The surface that this nanobody covers on PemK, a growth inhibitor from Alphaproteobacteria, is made of one face of a helix, the strands beside it and the loops at their edge. It mixes exposed hydrophobic side chains with charged and polar ones.

The target sequence is: MSLPTPEPGLVIPYAYLWRHEHRKGQEEGRKVRPSVIVLSVQSPKGGAPRVTVAPITHTPPAKDGEAVELPPRVKQALGLDDDRSWIVLDEVNQFAWPGYDIRPVPGSKDRFAYGFIPPKLYDTVISRILELAAARRVTEILRD

The starting nanobody is: EVQLVESGGGLVQAGGSLRLSCVASGIDLGLAVMAWYRQPPGNERDWVATIYENYIVYADSVKGRFTVSRDNAKNTLYLQMNSLEPEDTATYYCWDFLNRIWGQGTLVTVSS

Folding the sequences together gives this model.
Amino acid sequence: MSLPTPEPGLVIPYAYLWRHEHRKGQEEGRKVRPSVIVLSVQSPKGGAPRVTVAPITHTPPAKDGEAVELPPRVKQALGLDDDRSWIVLDEVNQFAWPGYDIRPVPGSKDRFAYGFIPPKLYDTVISRILELAAARRVTEILRD
Amino acid sequence: EVQLVESGGGLVQAGGSLRLSCVASGIDLGLAVMAWYRQPPGNERDWVATIYENYIVYADSVKGRFTVSRDNAKNTLYLQMNSLEPEDTATYYCWDFLNRIWGQGTLVTVSS
């Protein structure tokens, strides 16, 4: 029984720490939520990659372009609930894989991933996050 | 230790072309998130382009004129600059997003 390989587009259950929680001095996310691996890059010292995750939420975005809605069929394929959901793009958590905040998929003790978002959706997500980051519009929280 | 070294800057006439290089050590550029920035004289650094794997995004001011590429065997990031304008005059830097490391910069001067 092992953790998944951290690949871009993989959706994991993750104790995501929101920027508003972090600003209040919290060091742990209060709730586990599905989160998309948006970046998986080599660590400076070699070894396990550094992973960047974007949270999935039911809260609609205040502005277009700062989130991407998950289509219902993608949610169904990942085994997520029926409620509308968005991948939030203007904040992320970063950590050395696997970190301390990955959790099992609800109802499982040995499954740690929901699956992958489709390649075309990932293309949209990564292109948008890279643009937002260049514009200094992505808050990054280090979890390690 | 991560190090980035830019080269290829120089004086070029408007309308000309130049290719900049950024040689990296201590990281695998094929797995990194890298960017080019530029700092015009007396101004702040401006973003030029970002690359991660095969995903590349460009600032509007350079789109269609500049091309980012890399050679993984040489661990080198490139910026091909075509149709240069005097407003492209700047010191050009490569940047490693995750390690937060700048190179030393290479000066490009575009004369009218």

Residues are numbered sequentially along each chain, without an antibody numbering scheme. All structures and outcomes here are computed, so each ranking reflects a predicted interface and not an experiment.

At the start, the binder's CDR2 lays Tyr55 and Val57 along the target helix, while Tyr52 spans helix and strand. Val33 of CDR1 and Leu98 of CDR3 meet the strand at target Leu39 and Val41, respectively, and framework Trp47 rests on target Ala134. This design is the first running best.

Round 1 combines p.Gly26Arg/p.Val33Thr in CDR1 and ranks far worse. Binder Gly26 only grazes target Pro44 beforehand, while Val33 sits against Leu39. Afterward the nanobody cannot be placed reliably, so there are no new contacts to read. A hydroxyl beside a leucine may be unwelcome, as may a long charged side chain in place of glycine, but the two effects cannot be separated.

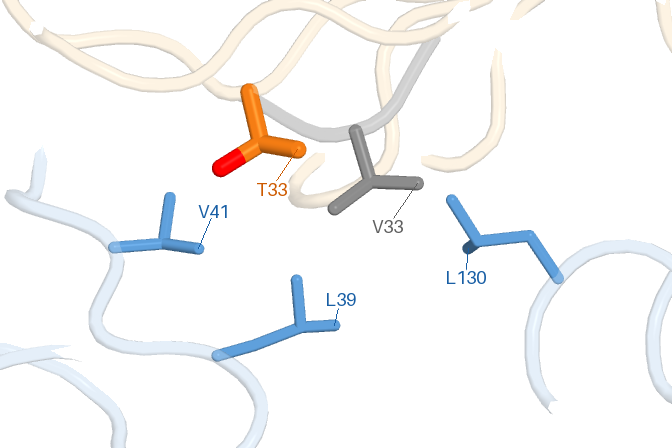
The p.Val33Thr change, with the old side chain in gray, the new one in orange, and target Leu39, Val41 and Leu130 in blue. Only one of the repeated predictions is pictured each time, with dashes for its possible hydrogen bonds; the text counts only contacts that most of the models share.

Round 2, p.Arg100Lys in CDR3, ranks better and becomes the running best. Arginine and lysine both form a salt bridge with target Glu140, so the contacts alone do not explain the gain. Perhaps lysine's smaller charged tip fits more easily against this carboxylate.

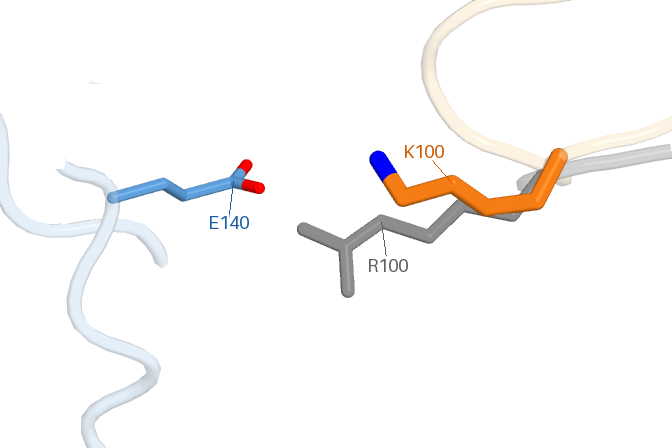
The p.Arg100Lys change beside target Glu140.

In round 3, p.Ala32Leu leaves the ranking about the same and is not kept. This CDR1 alanine brushes target Val41, and leucine merely brushes Val41 and Gln42. The added hydrophobic bulk apparently finds little to bury itself against.

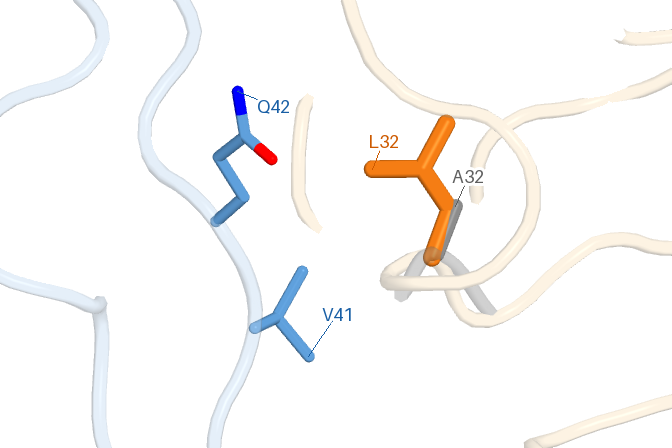
The p.Ala32Leu change with target Val41 and Gln42.

With p.Tyr55Met in round 4, the design ranks far worse. Binder Tyr55 lies against Tyr122, Asp123 and Ile126 of the target helix and hydrogen-bonds to Asp123, whereas the methionine variant yields no trustworthy model of the complex. Methionine has neither a flat ring nor a hydroxyl, and the site probably depends on one or both.

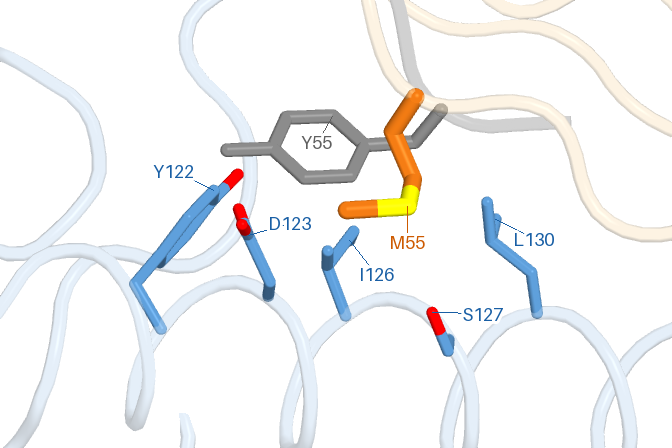
The p.Tyr55Met change with target Tyr122, Asp123 and Ile126.

Round 5 enlarges a CDR2 ring with p.Tyr52Trp and ranks worse. In the running best, Tyr52 nestles among target Pro8, Leu39 and Ile126 and hydrogen-bonds to the backbone of Ser40. Tryptophan keeps the packing but loses the hydrogen bond, a plausible cause of the drop. A new contact between binder Phe97 and target Ala133 does not make up the difference.

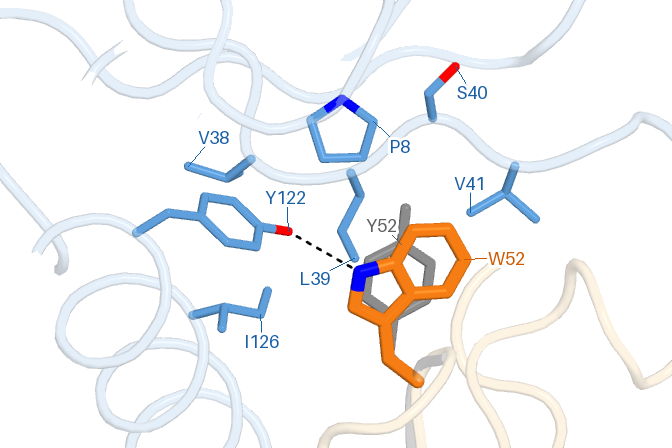
The p.Tyr52Trp change among target Pro8, Leu39, Ser40 and Ile126.

Round 6 brings p.Val57Tyr, which ranks far worse. The binder's valine fits against Ser127, Leu130 and Glu131 on the target helix, and with tyrosine the prediction settles on no dependable arrangement. The likely trouble is size, since a spot already filled by a short branched side chain may have no room for a ring.

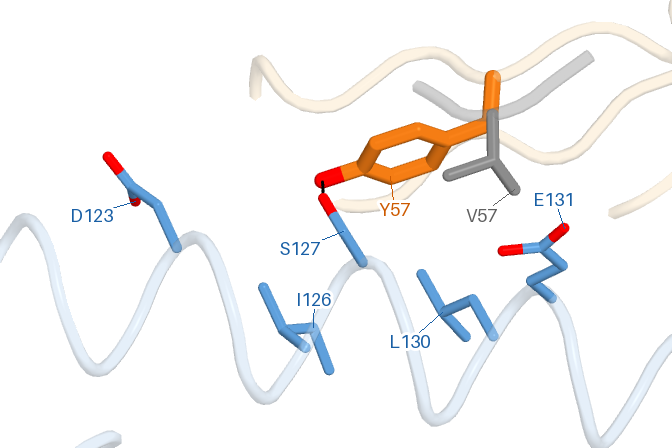
The p.Val57Tyr change beside target Ser127, Leu130 and Glu131.

The pair in round 7, p.Ile27Leu/p.Tyr52Phe, ranks far worse. Binder Ile27 has only a glancing contact with target Pro44, while Tyr52 is well packed and bonded to the Ser40 backbone. The variant's placement is too uncertain to inspect. Removal of the tyrosine hydroxyl is the natural suspect, although this round cannot assign the loss to either change.

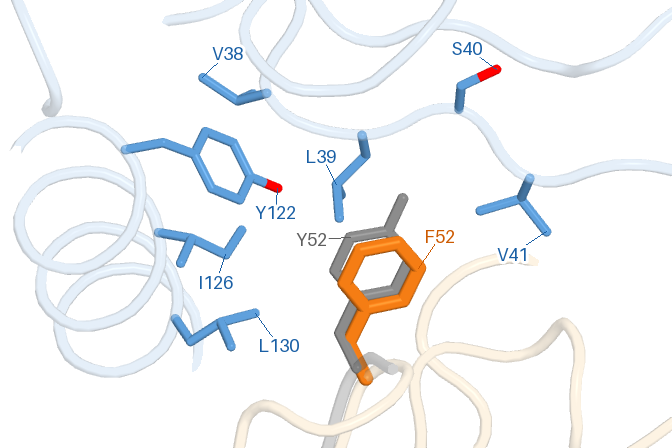
The p.Tyr52Phe change with target Leu39, Ser40 and Ile126.

Round 8 reverses a CDR2 charge with p.Glu53Arg, ranks far better and gives the new running best. The glutamate hardly reaches target Pro8, whereas arginine lies against it and hydrogen-bonds to the backbone of Ser40. Arginine seems well suited here, with an aliphatic stem for the proline ring and a guanidinium group that can donate to a backbone carbonyl. Binder Tyr52 and Arg53 now hold the same target residue.

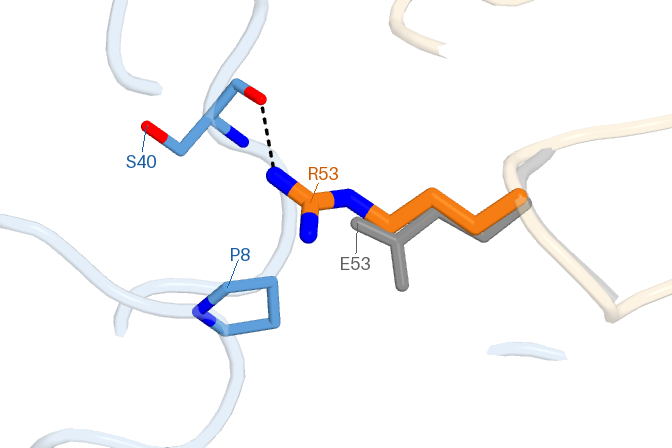
The p.Glu53Arg change next to target Pro8 and Ser40.

In round 9, p.Tyr52Phe comes alone and ranks far worse. Phenylalanine still meets target Leu39 and Ile126, but it trades Pro8 for Leu130 and has no hydroxyl to offer Ser40. Binder Arg53 loses its own hydrogen bond to Ser40 as well. This suggests that the hydroxyl both positions the ring and steadies the neighboring residue, and its removal could be enough to account for round 7.

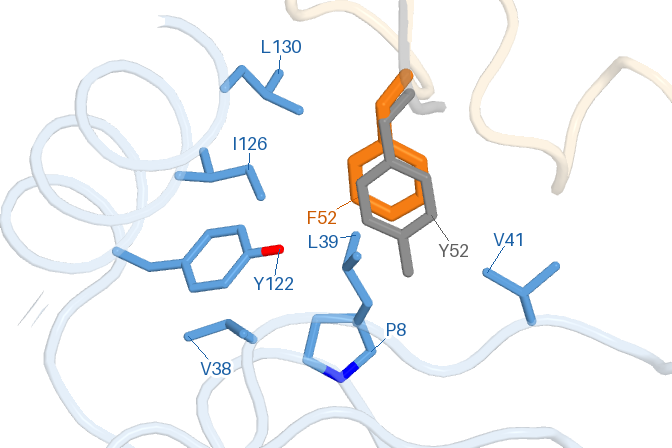
The p.Tyr52Phe change among target Pro8, Leu39, Ile126 and Leu130.

Round 10, p.Ile27Tyr/p.Tyr52Trp, ranks far worse. Binder Ile27 has no consistent partner at this stage, and the tyrosine that replaces it reaches target Pro44. Trp52 retains Pro8, Leu39 and Ile126, but neither it nor Arg53 bonds to the Ser40 backbone, and binder Thr50 comes off target Leu130. Given round 5, a disturbed CDR2 is the likelier explanation, though a cost from Tyr27 cannot be excluded.

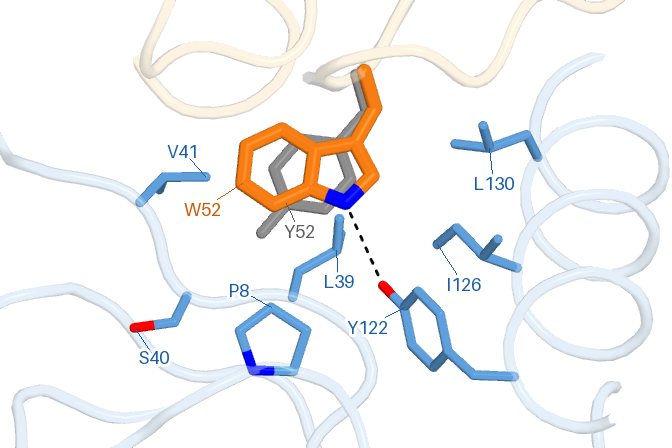
The p.Tyr52Trp change with target Pro8, Leu39, Ser40, Ile126 and Leu130.

Round 11 alters CDR1 with p.Asp28Leu/p.Leu31Gly and ranks better, so both changes are carried forward. Binder Asp28 makes no lasting contact, but Leu28 settles on target Pro44. Position 31 gives up its packing against Gln42, and the glycine only skims Ser40 and Val41. Meanwhile, binder Arg53 gains a salt bridge with target Glu7. The leucine may supply a useful hydrophobic contact while the glycine lets the loop adjust, but neither can be credited alone.

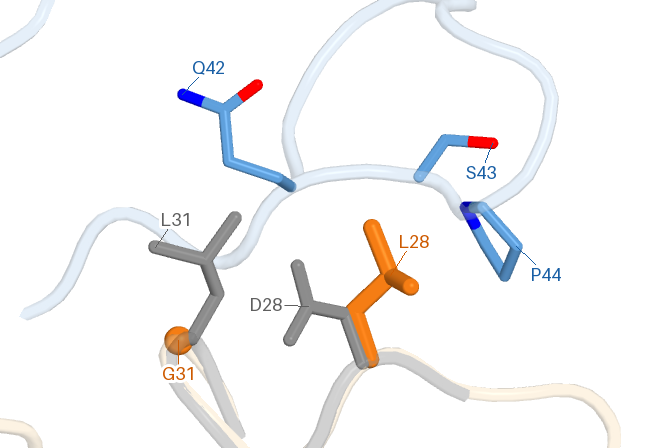
The p.Asp28Leu/p.Leu31Gly changes near target Gln42, Ser43 and Pro44.

In round 12, p.Val57Ile ranks about level with the running best, and valine stays. Isoleucine keeps target Leu130 and Glu131 but no longer rests against Ser127. The position seems to tolerate one more carbon on a branched side chain, in contrast to the tyrosine ring, without profiting from it.

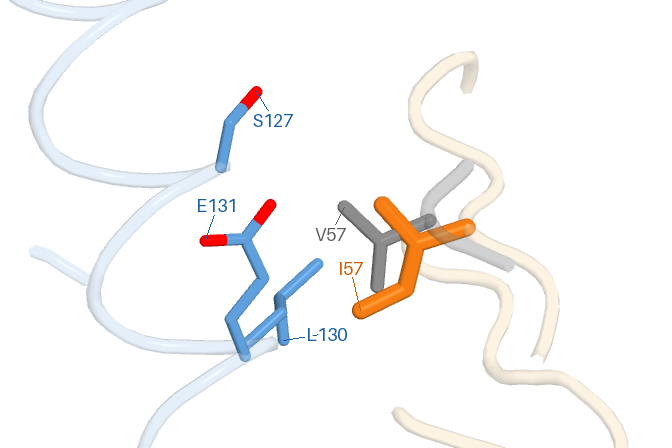
The p.Val57Ile change with target Ser127, Leu130 and Glu131.

Shortening a CDR3 side chain with p.Leu98Val in round 13 makes little difference to the ranking, and leucine is retained. Both residues lie against target Val41, and valine also contacts Arg50, while the salt bridge from binder Arg53 to target Glu7 disappears. Gain and loss may cancel, or both may simply be minor.

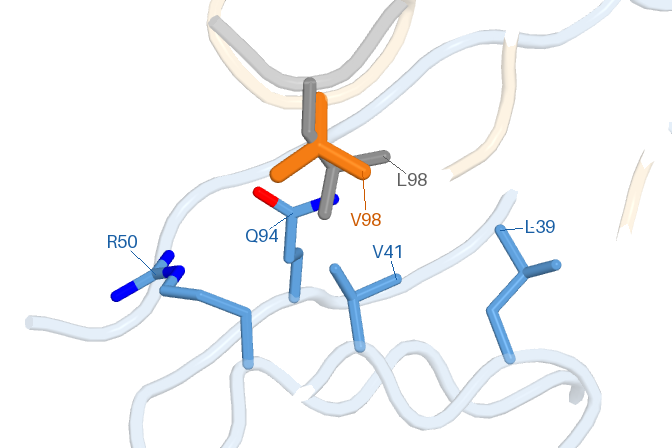
The p.Leu98Val change among target Leu39, Val41, Arg50 and Gln94.

Round 14 joins p.Leu28Gly/p.Tyr52Trp, and the result ranks far worse. Glycine gives up the contact that binder Leu28 makes with target Pro44. Trp52 again packs without bonding to Ser40, and binder Arg53 loses its links to both Ser40 and Glu7. Either change could contribute, but every design with tryptophan at position 52 has so far ranked below its parent.

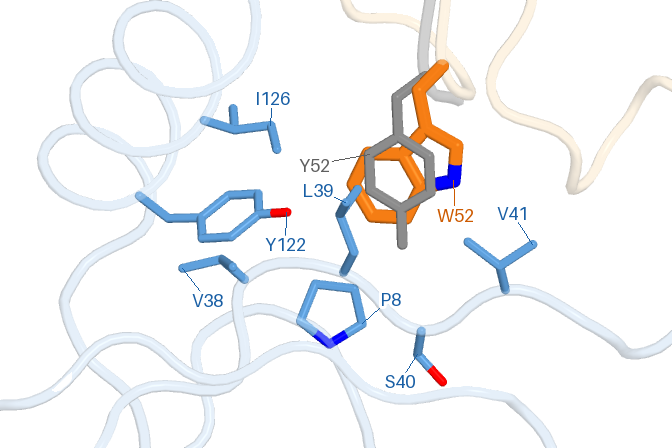
The p.Tyr52Trp change beside target Pro8, Leu39, Ser40 and Ile126.

With p.Thr50Glu, round 15 ranks far worse. Threonine and glutamate at this CDR2 position both contact target Leu130, and the salt bridge between binder Arg53 and target Glu7 is lost. That bridge also vanishes in round 13 at no clear cost, so it is a weak explanation. More probably, a carboxylate pressed against leucine sheds water without gaining a polar partner.

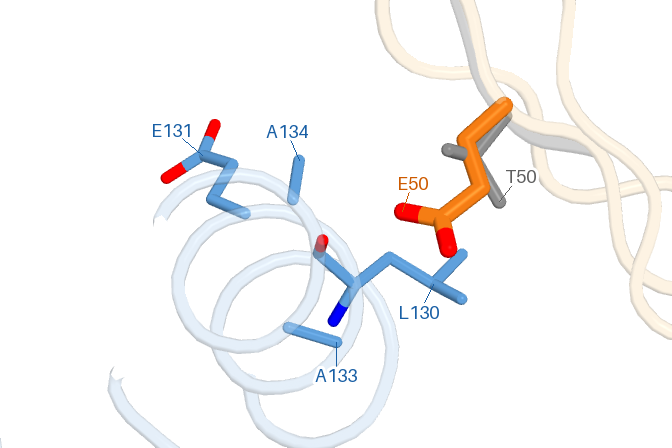
The p.Thr50Glu change with target Leu130, Glu131, Ala133 and Ala134.

Round 16 tries p.Gly26Thr/p.Arg53Ala and ranks worse. Binder position 26 grazes target Pro44 before and after, and its neighbor Ile27 now leans on that proline. Ala53 keeps none of the arginine's contacts with target Glu7, Pro8 and Ser40. Their loss is the probable cause, in line with round 8, although the threonine is not tested separately.

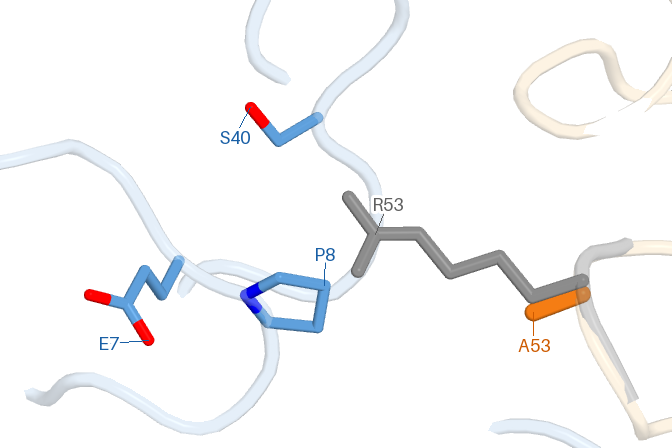
The p.Arg53Ala change near target Glu7, Pro8 and Ser40.

In round 17, p.Gly26Asn ranks about the same, and the running best stands. Asparagine, like glycine, makes only light contact with target Pro44. The salt bridge from binder Arg53 to target Glu7 drops out once more, which suggests that the arginine's value lies mainly with Pro8 and Ser40.

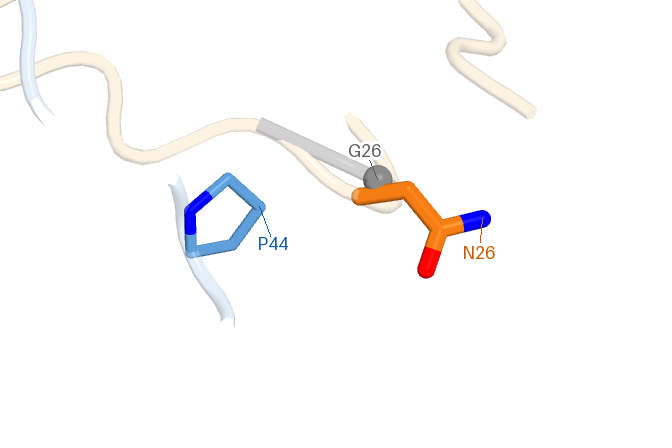
The p.Gly26Asn change beside target Pro44.

The best design overall is the one from round 11, carrying p.Asp28Leu/p.Leu31Gly/p.Glu53Arg/p.Arg100Lys. It ranks far better than the start, and its interface is predicted with confidence.

Its sequence is: EVQLVESGGGLVQAGGSLRLSCVASGILLGGAVMAWYRQPPGNERDWVATIYRNYIVYADSVKGRFTVSRDNAKNTLYLQMNSLEPEDTATYYCWDFLNKIWGQGTLVTVSS

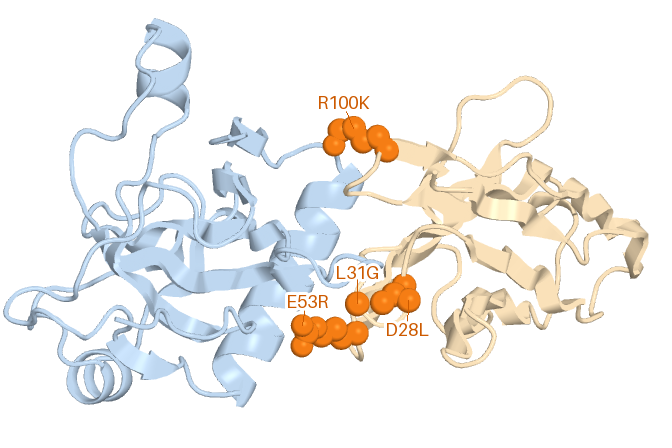
The whole final complex, with the target in pale blue, the binder in pale orange and the side chains that differ from the start as orange spheres.

Against this target, the predictions favor an interface carried by CDR2. They prefer tyrosine at binder position 52 and arginine at 53, both resting on target Pro8 and hydrogen-bonding to the Ser40 backbone, with the tyrosine also covering Leu39 and Ile126. Along the helix they favor binder Tyr55 bonded to target Asp123, a compact branched residue such as valine or isoleucine at 57, and the small, uncharged Thr50 against target Leu130.

Around that core, the predictions favor binder Lys100 opposite target Glu140, and Leu28 on target Pro44 in combination with Gly31. Leucine or valine at binder position 98 serves to cover target Val41. The binder's Val33, Trp47 and Phe97 complete the hydrophobic contact at target Leu39, Ala134 and Ala133, respectively, though none is varied alone.

The changes predicted to hurt are phenylalanine or tryptophan at binder position 52, methionine at 55, a bulky tyrosine at 57 and an acidic glutamate at 50. Larger side chains that still only brush the target, such as Leu32 or Asn26, bring no computed gain. Above all, the predictions favor keeping the hydrogen bonds to the target's Ser40 backbone, because aromatic packing alone does not replace them in any variant tried.